Worked steps on a minibinder for a DinB-like domain-containing protein

The target is a DinB-like domain-containing protein from Frankia sp. QA3; the sequence used here may be only one domain of it. The binder is a minibinder of 63 residues. Every pose, contact and outcome below is computed by a structure prediction model, not measured, and may not reflect real binding.

Target sequence: MKRAQTEVEESTVEQQCSECDFDASAAGVTQVAADLGLVAGRIAEHLQALPADVVRHRPGPSTWSPIEYLGHLRESMAFHRWLVERATAEETPVIPAVDPDASVAAADYRNGDLADLLGQFERRVARLRETITQLDEGRSRRTIDLDGRVVSVALVARSALHECHHHDGDIVRAGQG

Starting design: MFFSFFSSIKDLKNPKNRPKYDLKKIIKALEYQLDWLEDDDKPAKKLVKKVLKEVKEYHEKNK

Co-folded model of the target and the binder:
Amino acid sequence: MKRAQTEVEESTVEQQCSECDFDASAAGVTQVAADLGLVAGRIAEHLQALPADVVRHRPGPSTWSPIEYLGHLRESMAFHRWLVERATAEETPVIPAVDPDASVAAADYRNGDLADLLGQFERRVARLRETITQLDEGRSRRTIDLDGRVVSVALVARSALHECHHHDGDIVRAGQG
Amino acid sequence: MFFSFFSSIKDLKNPKNRPKYDLKKIIKALEYQLDWLEDDDKPAKKLVKKVLKEVKEYHEKNK
């Protein structure tokens, strides 16, 4: 089963993804929030254009269906918002890694309602965007220790955008196969 | 990066696999996951709660 690519895609730390066109060059958090809105809209358009059976079809045994990528993104938006809020409440909180594959498997998104999941994703993106737009420069520089890797809140925000960009590509590819 | 470490909730269901993990770290990770999962994440919360309970009990017995 295809995992959330952030752990395979060291690029969320490195600014450039080796597997997609995402360039995490030092965009400010205001631009990140705007871009999140744009990519979320693009994701919704791509999913809504797919035939109902295609949206739930896994192209291969180790690849998620489009709706499973949506489910993962929906979870990822809540996680990234939580990370940002934690960093404002605690100095360099230590956060262990999460297991997105198990979470997606347990949720059974292939049997979920696409419109409901899209609504949930869009609302979670909107909440994340609100949290990001409230960041000032000081808070953007605060840090989080992610399983031994110390990253800034600004990088966390860019990582959320990268997640959406990367998995938008996965959705398009999975919809073609 | 964010997900690179924690890959084996299913593995942790089997007590024989638990000694190969830093259980304090795993418990903290599962507690945080419950904290950020929302009310409309019920299946994931159910799984995480079950594994967390089992791992905590194992850890207490095997300190």
């Amino acid at each position: 089963m295809k995992r959330a690519q952030t752990e395979v895609e060291e690029s969320t730390v490195e600014q450039q993804c080796s597997e997609c066109d995402f360039d995490a060059s030092a965009a400010g958090v205001t631009q990140v929030a705007a871009d999140l809105g744009l990519v979320a809209g693009r994701i919704a358009e791509h999913l809504q254009a797919l035939p109902a059976d295609v949206v739930r079809h896994r192209p291969g045994p180790s690849t998620w269906s489009p709706i499973e990528y949506l489910g993962h993104l929906r979870e990822s938006m809540a996680f990234h918002r939580w990370l940002v809020e934690r960093a404002t409440a605690e100095e360099t909180p230590v956060i262990p890694a999460v297991d997105p594959d198990a979470s997606v498997a347990a949720a059974d998104y292939r049997n979920g309602d696409l419109a409901d999941l899209l609504g949930q994703f869009e609302r979670r993106v909107a909440r994340l965007r609100e949290t990001i737009t409230q960041l000032d420069e000081g808070r953007s520089r605060r840090t989080i220790d992610l399983d031994g890797r110390v990253v800034s809140v600004a990088l966390v925000a860019r990582s959320a955008l990268h997640e959406c960009h990367h998995h938008d590509g996965d959705i398009v590819r999975a919809g073609q196969g | 990066m964010f997900f690179s470490f924690f890959s084996s909730i299913k593995d942790l269901k089997n007590p024989k696999n638990r000694p190969k993990y830093d259980l304090k770290k795993i418990i903290k990770a599962l507690e945080y996951q419950l904290d950020w999962l929302e009310d409309d994440d019920k299946p994931a919360k159910k799984l995480v709660k079950k594994v967390l309970k089992e791992v905590k009990e194992y850890h207490e017995k095997n300190k």

The starting design sits on the target in three patches. Its N-terminal loop and the start of helix 1 lie along the target's loop around Ala97 to Pro100: binder Phe5 and Phe6 pack on Ala97, and the backbones of Ser8 and Ile9 hydrogen-bond to Asp99. Helix 3 lays Tyr32 and Trp36 over a surface that includes target Trp82, while Lys25 forms a salt bridge with Asp147. The acidic loop after it, with Glu38, Asp40 and Asp41, faces target arginines 74, 124 and 127. Beyond the loop, Leu47 on helix 4 packs on Ala106. Each step below is judged against the working design, the best found up to that point.

1. Problem: Do p.Ile9Asn, at the start of helix 1, and p.Leu37His, in the loop after helix 3, together make this binder stickier to the target? Solution: No, it is predicted to be less sticky, and the starting design remains the working design. Ile9 packs on target Ala102 and its backbone hydrogen-bonds to Asp99; Leu37 has no steady contact. With both substitutions the model finds no placement it trusts. Polar Asn is probably a poor replacement for a nonpolar side chain against Ala102, though His37 could share the blame.

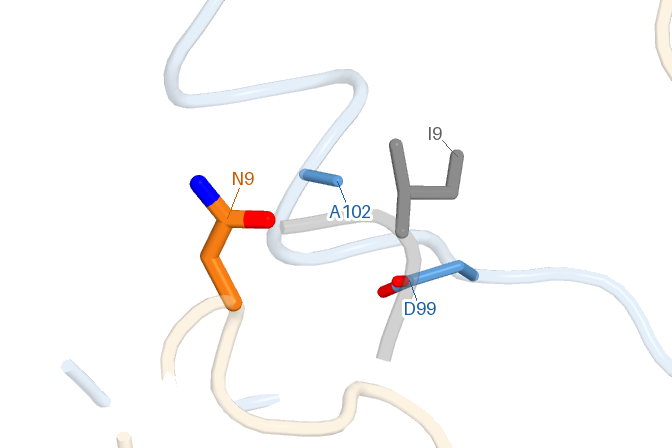
Close-up of p.Ile9Asn near target Asp99 and Ala102, with the old side chain gray, the new one orange and the target's residues blue. Dashes in these pictures mark polar contacts in a single prediction; the description keeps to bonds found in a majority of the models.

2. Problem: With respect to the target, does the variant carrying p.Tyr32Phe on helix 3 and p.Glu38Ser in the following loop bind more tightly than the working design? Solution: No; binding is predicted to be weaker, and neither substitution is kept. Tyr32 packs on target Trp82, Arg86, Ile95 and Pro96 and hydrogen-bonds to Arg86. Glu38 forms salt bridges with Arg124 and Arg127. Phe lacks the hydroxyl and Ser lacks the charge, so both changes plausibly cost polar contacts, but the variant's pose is too uncertain to show which matters more.

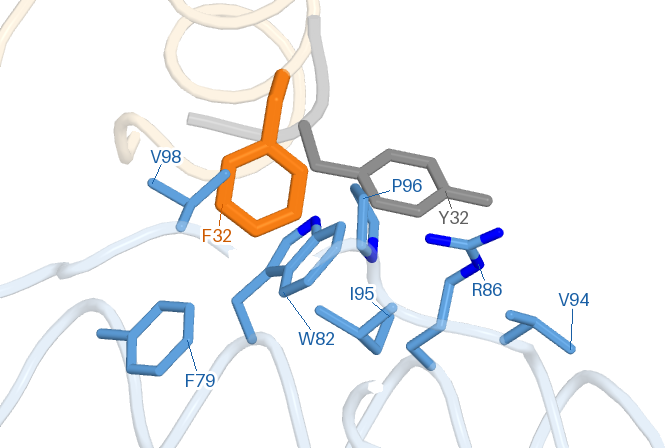
Close-up of p.Tyr32Phe with target residues including Trp82, Arg86, Ile95 and Pro96.

3. Problem: Should p.Phe5Ser, in the N-terminal loop, and p.Ile9Leu, on helix 1, go into the affinity-maturation round? Solution: Yes; the pair is predicted to boost binding, and both enter the working design. The contacts do not explain why. Phe5 gives up its packing on target Ala97, Leu9 holds nothing steadily, and the shifted pose loses the Lys25 salt bridge with Asp147 and the Tyr32 hydrogen bond to Arg86. The one listed gain is a backbone hydrogen bond between binder Phe2 and target Asp99.

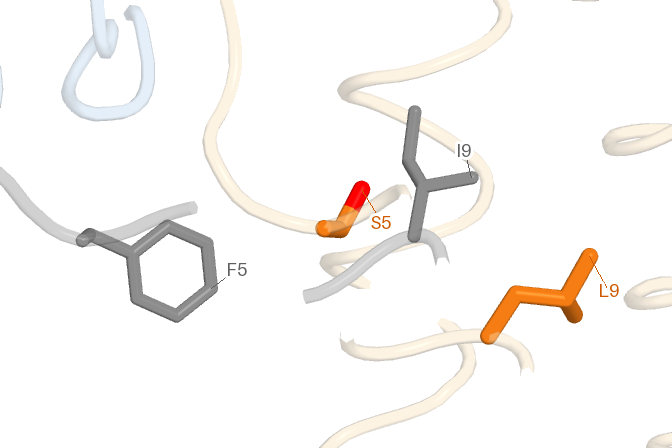
Close-up of p.Phe5Ser and p.Ile9Leu, with no target residue close enough to be drawn.

4. Problem: Would p.Lys25Glu and p.Trp36Gly, both on helix 3, tighten or loosen the grip on the target? Solution: Loosen it, by a large margin in the prediction; the working design is unchanged. Trp36 packs on target Ala78, Phe79 and Trp82, whereas Lys25 has no steady contact in this pose. Afterward the model cannot place the binder with confidence. Gly has no side chain to fill the space of a large aromatic ring, a likely reason for the loss, although Glu25 changes too.

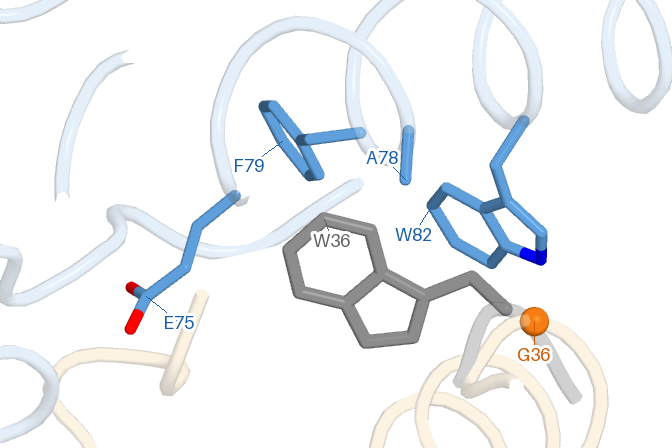
Close-up of p.Trp36Gly with target Glu75, Ala78, Phe79 and Trp82.

5. Problem: Do p.Asp40Glu, in the acidic loop, and p.Pro43Lys, at the start of helix 4, make this binder stickier? Solution: No, it is predicted to be less sticky, so Asp40 and Pro43 stay. Glu40 keeps salt bridges with target Arg123 and Arg124 but loses the backbone hydrogen bond to Arg74. Lys43 gains a salt bridge with Asp108 and packs on Ala107. The pose shifts, regaining the Lys25 salt bridge with Asp147 and losing the Phe2 backbone bond with Asp99. On balance these contacts do not account for the result.

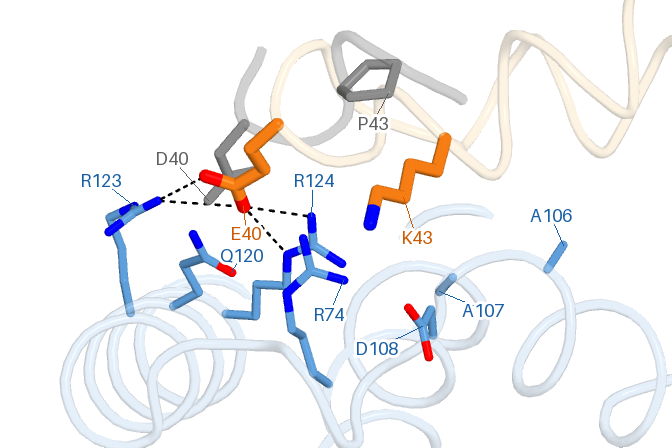
Close-up of p.Asp40Glu and p.Pro43Lys with target residues including Arg74, Ala107, Asp108, Arg123 and Arg124.

6. Problem: With respect to the target, does the variant with p.Glu31Gln on helix 3 and p.Ala44Ile on helix 4 bind more tightly than the working design? Solution: Yes, it is predicted to bind more tightly, and both substitutions are carried forward. Residue 31 has no steady contact before or after. Ala44 also has none, but Ile44 packs on target Glu75, Ser103 and Ala107, probably because the larger nonpolar side chain offers more surface. The pose shifts as well, restoring the salt bridge between Lys25 and target Asp147, so Ile44 cannot take all the credit.

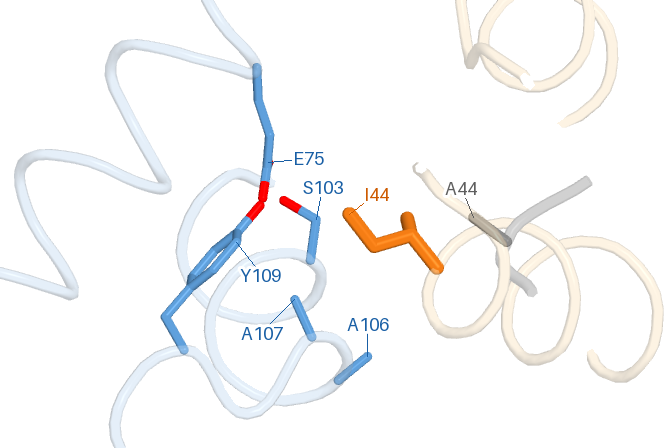
Close-up of p.Ala44Ile with target residues including Glu75, Ser103 and Ala107.

7. Problem: Should p.Ser7Tyr and p.Ser8Asp, in the N-terminal loop, go into the affinity-maturation round with p.Tyr32Gln on helix 3? Solution: No; the trio is predicted to undermine binding, and the working design stands. Tyr7 does pack on target Asp99, but Asp8 brings a negative charge close to that same negative residue. Gln32 keeps only the packing on Pro96, losing Trp82, Arg86 and Ile95. Like charges at Asp99 and a lost aromatic ring are both plausible causes, and the step cannot separate them.

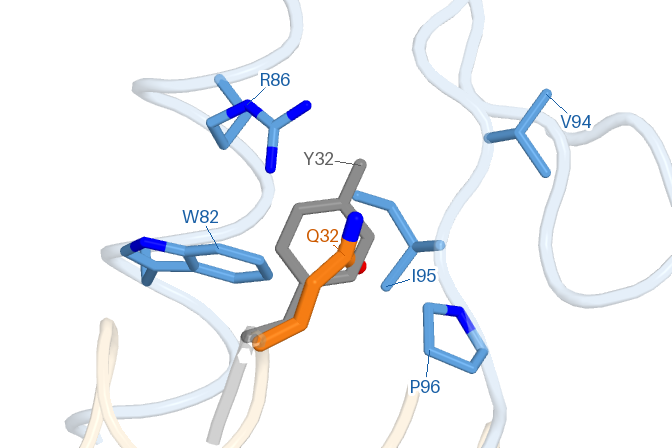
Close-up of p.Tyr32Gln with target Trp82, Arg86, Val94, Ile95 and Pro96.

8. Problem: Would p.Leu9Ile on helix 1 and p.Ala29Gly on helix 3 tighten or loosen the grip? Solution: Tighten it, according to the prediction; both are adopted, which returns residue 9 to its starting identity. Ile9 keeps its backbone hydrogen bond to target Asp99 and its packing on Ala102, and now packs on Asp99 too. Gly29 only grazes Pro96, where Ala29 packed, and neighboring Lys28 also loses its packing there. The contacts change little and do not clearly explain the gain.

9. Problem: Do p.Lys28Glu on helix 3 and p.Asp40Glu in the acidic loop make this binder stickier? Solution: No, it is predicted to be far less sticky, and both are dropped. Glu40 looks well placed: it keeps the backbone hydrogen bond to target Arg74 and forms salt bridges with Arg123 and Arg124. Residue 28 goes from slight contact with Val94 and Pro96 to none that is steady. Elsewhere, Lys25 stops packing on Pro96 and Asp35 loses its salt bridge with Arg86. These losses seem too modest to explain so large a fall.

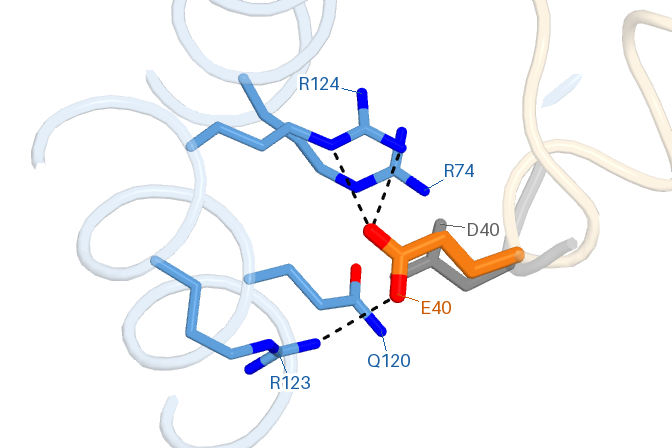
Close-up of p.Asp40Glu with target Arg74, Gln120, Arg123 and Arg124.

10. Problem: With respect to the target, does the variant with p.Phe3Glu in the N-terminal loop and p.Asp40Tyr in the acidic loop bind more tightly than the working design? Solution: No; binding is predicted to be much weaker, and neither change is kept. Phe3 packs on target Phe79 and Glu163, while Asp40 forms salt bridges with Arg74 and Arg124. The variant has no reliable pose. A charged side chain probably suits the Phe79 patch poorly, and Tyr40 has no negative charge to offer the arginines; either could contribute.

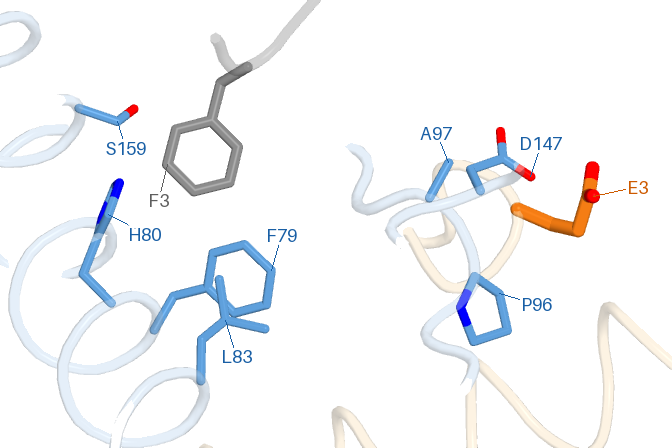
Close-up of p.Phe3Glu with target residues including Phe79, Leu83, Ala97 and Ser159.

11. Problem: Should p.Ile9Leu on helix 1 go into the affinity-maturation round together with p.Lys28Glu and p.Asp40Glu? Solution: No; the combination is predicted to undermine binding badly, and the working design is untouched. Leu9 only grazes target Asp99, without the backbone hydrogen bond or the packing on Ala102. The other two residues behave as in step 9, where that pair alone also fell far behind. The large loss therefore does not depend on Leu9, whose own share stays unknown.

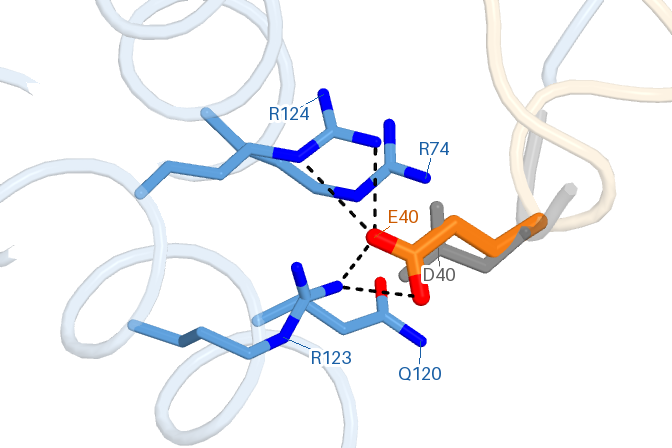
Close-up of p.Asp40Glu, in the variant that also carries p.Ile9Leu and p.Lys28Glu, with target Arg74, Gln120, Arg123 and Arg124.

12. Problem: Would p.Phe3Lys in the N-terminal loop and p.Tyr32Gln on helix 3 tighten or loosen the grip? Solution: Loosen it, in the model's estimate; Phe3 and Tyr32 remain. Lys3 has no steady contact, whereas Phe3 packs on target Phe79 and Glu163. Gln32 packs on Trp82 and its side chain hydrogen-bonds to the backbone of Val94, but contact with Arg86, Ile95 and Pro96 is gone. Both positions trade an aromatic ring for a polar chain, a likely reason for the loss.

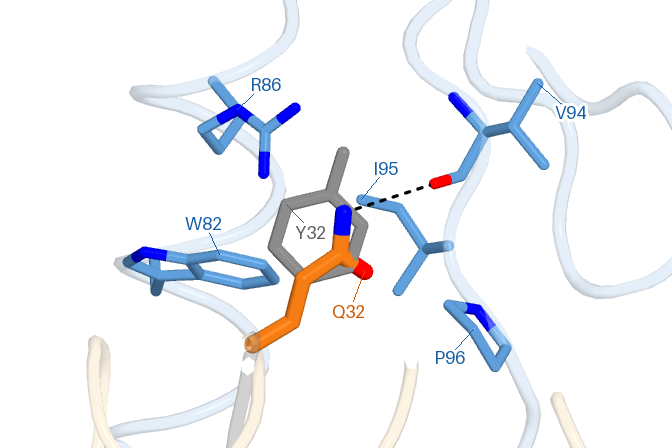
Close-up of p.Tyr32Gln, in the variant that also carries p.Phe3Lys, with target Trp82, Arg86, Val94, Ile95 and Pro96.

13. Problem: Do p.Ser5Ala in the N-terminal loop and p.Lys25Gln on helix 3 make this binder stickier? Solution: No, it is predicted to be less sticky, so both are set aside. Ala5 gains packing on target Pro100. Gln25, however, only grazes Val94 and Pro96, while Lys25 packs on Pro96 and forms a salt bridge with Asp147. A neutral side chain cannot make that salt bridge, which probably matters here, though Ala5 is not cleared.

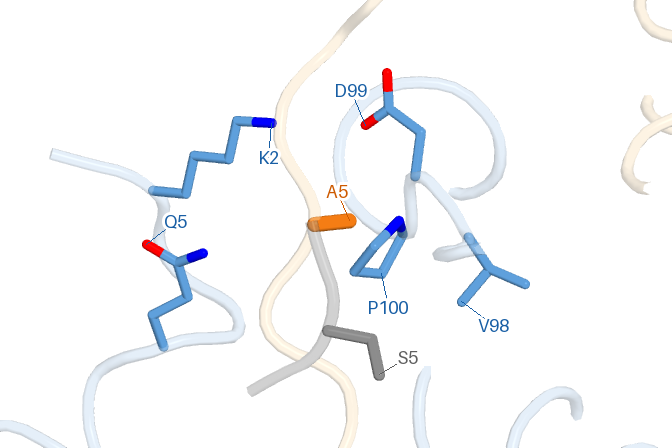
Close-up of p.Ser5Ala with target Lys2, Gln5, Val98, Asp99 and Pro100.

14. Problem: With respect to the target, does the variant with p.Ser7Ala, p.Asp40Glu and p.Pro43Lys bind more tightly than the working design? Solution: Yes, it is predicted to bind more tightly, and all three join the working design. Ala7 forms a backbone hydrogen bond with target Asp99. Glu40 keeps its backbone bond to Arg74 and makes salt bridges with Arg123 and Arg124, perhaps helped by its longer chain. Lys43 packs on Ala107, as Pro43 did. The last two substitutions lost ground together in step 5, so the benefit depends on Ala7, on the altered background, or on both.

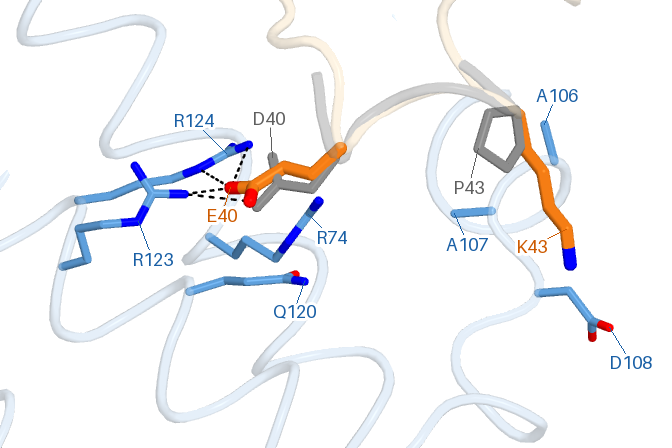
Close-up of p.Asp40Glu and p.Pro43Lys, in the variant that also carries p.Ser7Ala, with target residues including Arg74, Ala107, Arg123 and Arg124.

15. Problem: Should p.Ser4Gly, p.Ile9Leu and p.Gln33Ile go into the affinity-maturation round? Solution: No; together they are predicted to undermine binding severely, and none is retained. Ile9 has backbone hydrogen bonds to target Asp99 and Asp101, while Leu9 makes only slight contact. Ile33 packs on Val98 but cannot replace the hydrogen bond from the Gln33 side chain to that residue's backbone. Phe3 also leaves Val98, Asp99 and Pro100. Lost polar contacts are a plausible cause, shared among three changes.

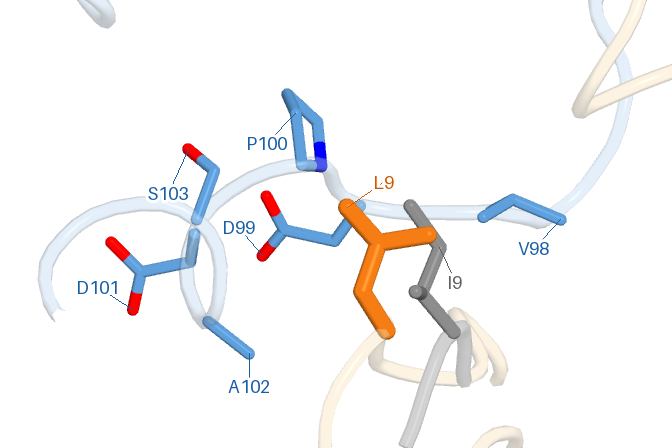
Close-up of p.Ile9Leu with target residues including Val98, Asp99, Pro100 and Ala102.

16. Problem: Would p.Lys13Gln on helix 1, with p.Ile26Val and p.Lys28Glu on helix 3, tighten or loosen the grip? Solution: Tighten it, as predicted; all three are carried forward. Their own contacts barely change: Gln13 grazes target Ala102, Val26 touches Val98 more lightly than Ile26 did, and Glu28 still packs on Pro96. The clearer change is at Phe3, which now packs on Leu146, Val156 and Ser159. How the substitutions bring this about is not evident. Glu28 failed alongside Glu40 in steps 9 and 11, yet here it joins a design that already has Glu40, so its effect depends on context.

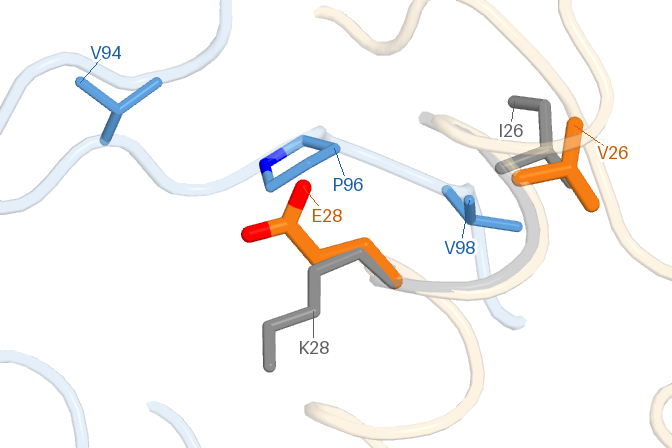
Close-up of p.Lys28Glu and p.Ile26Val with target Val94, Pro96 and Val98.

17. Problem: Do p.Gln33Lys and p.Trp36Phe, both on helix 3, make this binder stickier? Solution: No, it is predicted to be less sticky, and Gln33 and Trp36 stay. Lys33 gains a salt bridge with target Glu75 and a hydrogen bond to Ser103, but loses the one to the backbone of Val98. Phe36 packs on the same four residues as Trp36: Glu75, Ala78, Phe79 and Trp82. Phe is the smaller aromatic and may fill the site less fully, but the step does not isolate it.

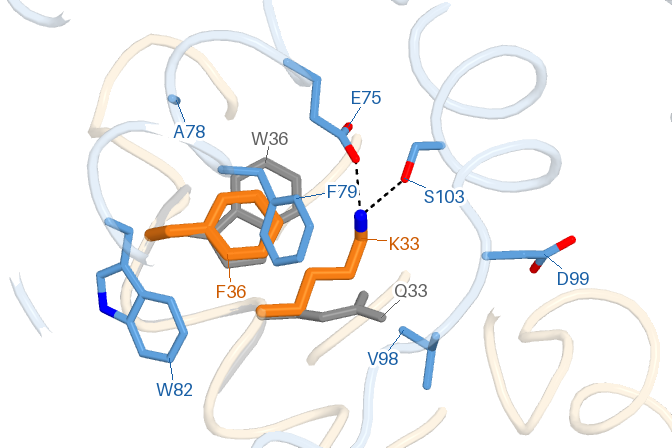
Close-up of p.Trp36Phe and p.Gln33Lys with target residues including Glu75, Phe79, Trp82, Val98 and Ser103.

18. Problem: With respect to the target, does the variant with p.Leu12Asn on helix 1 and p.Ile44Arg on helix 4 bind more tightly than the working design? Solution: No; binding is predicted to be far weaker, and the working design holds. Leu12 only grazes target Val98, while Ile44 packs on Glu75, Ser103 and Ala107. The variant has no dependable pose. Both substitutions replace nonpolar side chains with polar ones, which may be the trouble, but their effects cannot be divided.

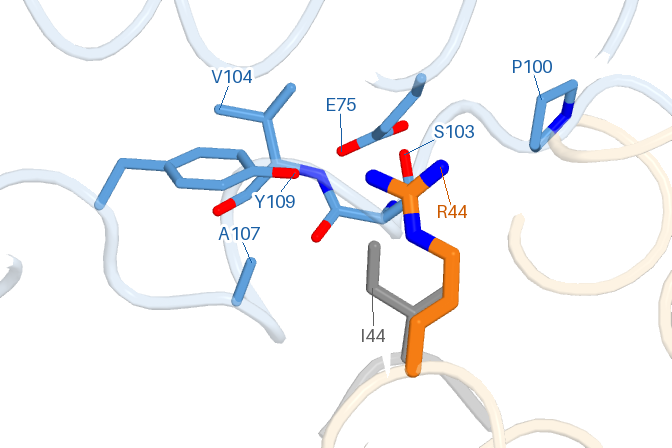
Close-up of p.Ile44Arg with target residues including Glu75, Ser103 and Ala107.

19. Problem: Should p.Lys25Trp and p.Gln33Tyr on helix 3, with p.Ile44Met on helix 4, go into the affinity-maturation round? Solution: No; the trio is predicted to undermine binding heavily, and nothing is carried forward. Lys25 has its salt bridge with target Asp147, Gln33 its hydrogen bond to the backbone of Val98, and Ile44 its packing on Glu75, Ser103 and Ala107. The new pose is too uncertain to show what replaces them. Trp25 cannot supply the positive charge, one likely cost among several.

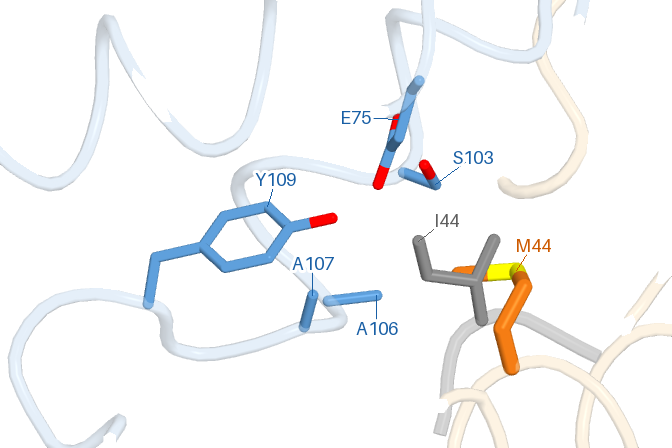
Close-up of p.Ile44Met with target residues including Glu75, Ser103 and Ala107.

The best design overall is the one reached in step 16, predicted to bind far better than the starting design. Relative to that start it carries p.Phe5Ser, p.Ser7Ala, p.Lys13Gln, p.Ile26Val, p.Lys28Glu, p.Ala29Gly, p.Glu31Gln, p.Asp40Glu, p.Pro43Lys and p.Ala44Ile.

Final design: MFFSSFASIKDLQNPKNRPKYDLKKVIEGLQYQLDWLEDEDKKIKKLVKKVLKEVKEYHEKNK

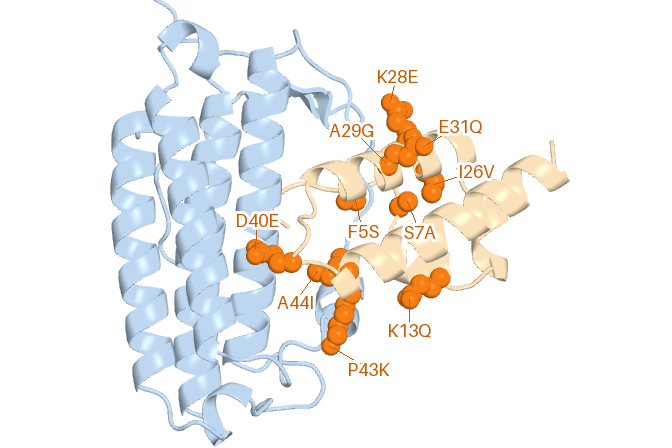
The whole final complex, with the target pale blue, the binder pale orange and the side chains that differ from the start shown as orange spheres.

What this target wants from a binder, as far as the predictions favor anything, is a mix of aromatic packing and well-placed charge. On helix 3, positions 32 and 36 carry the center of the interface. Tyr32 lies over target Trp82, Arg86, Ile95 and Pro96, and Trp36 over Glu75, Ala78, Phe79 and Trp82. Every replacement tried at either position lost ground, even Phe, though always with a partner substitution. In the N-terminal loop, Phe3 reaches a largely nonpolar patch that includes Leu146, Val151 and Val156, and both charged replacements fared worse in combination.

Charge should match the surface opposite. Positions 38, 40 and 41 want acidic side chains facing target arginines 74, 123, 124 and 127; Glu at position 40 helped only in some settings. Position 25 favors Lys opposite Asp147, since Glu, Gln and Trp all came with losses. Near Asp99, an added negative charge is best avoided, while backbone hydrogen bonds from residues 7 and 9 are worth preserving. Position 33 favors Gln, which reaches the backbone of Val98; Ile, Lys and Tyr all appeared in losing combinations.

Position 44 favors Ile over the starting Ala, and neither Arg nor Met held up in the mixtures tried. Position 9 is less settled: Leu was part of one gain and two large losses, and Ile is the residue in the final design. Positions 28, 40 and 43 teach caution, because the same substitutions fell in one background and rose in another. A substitution that fails in one combination may merit another trial once its surroundings change.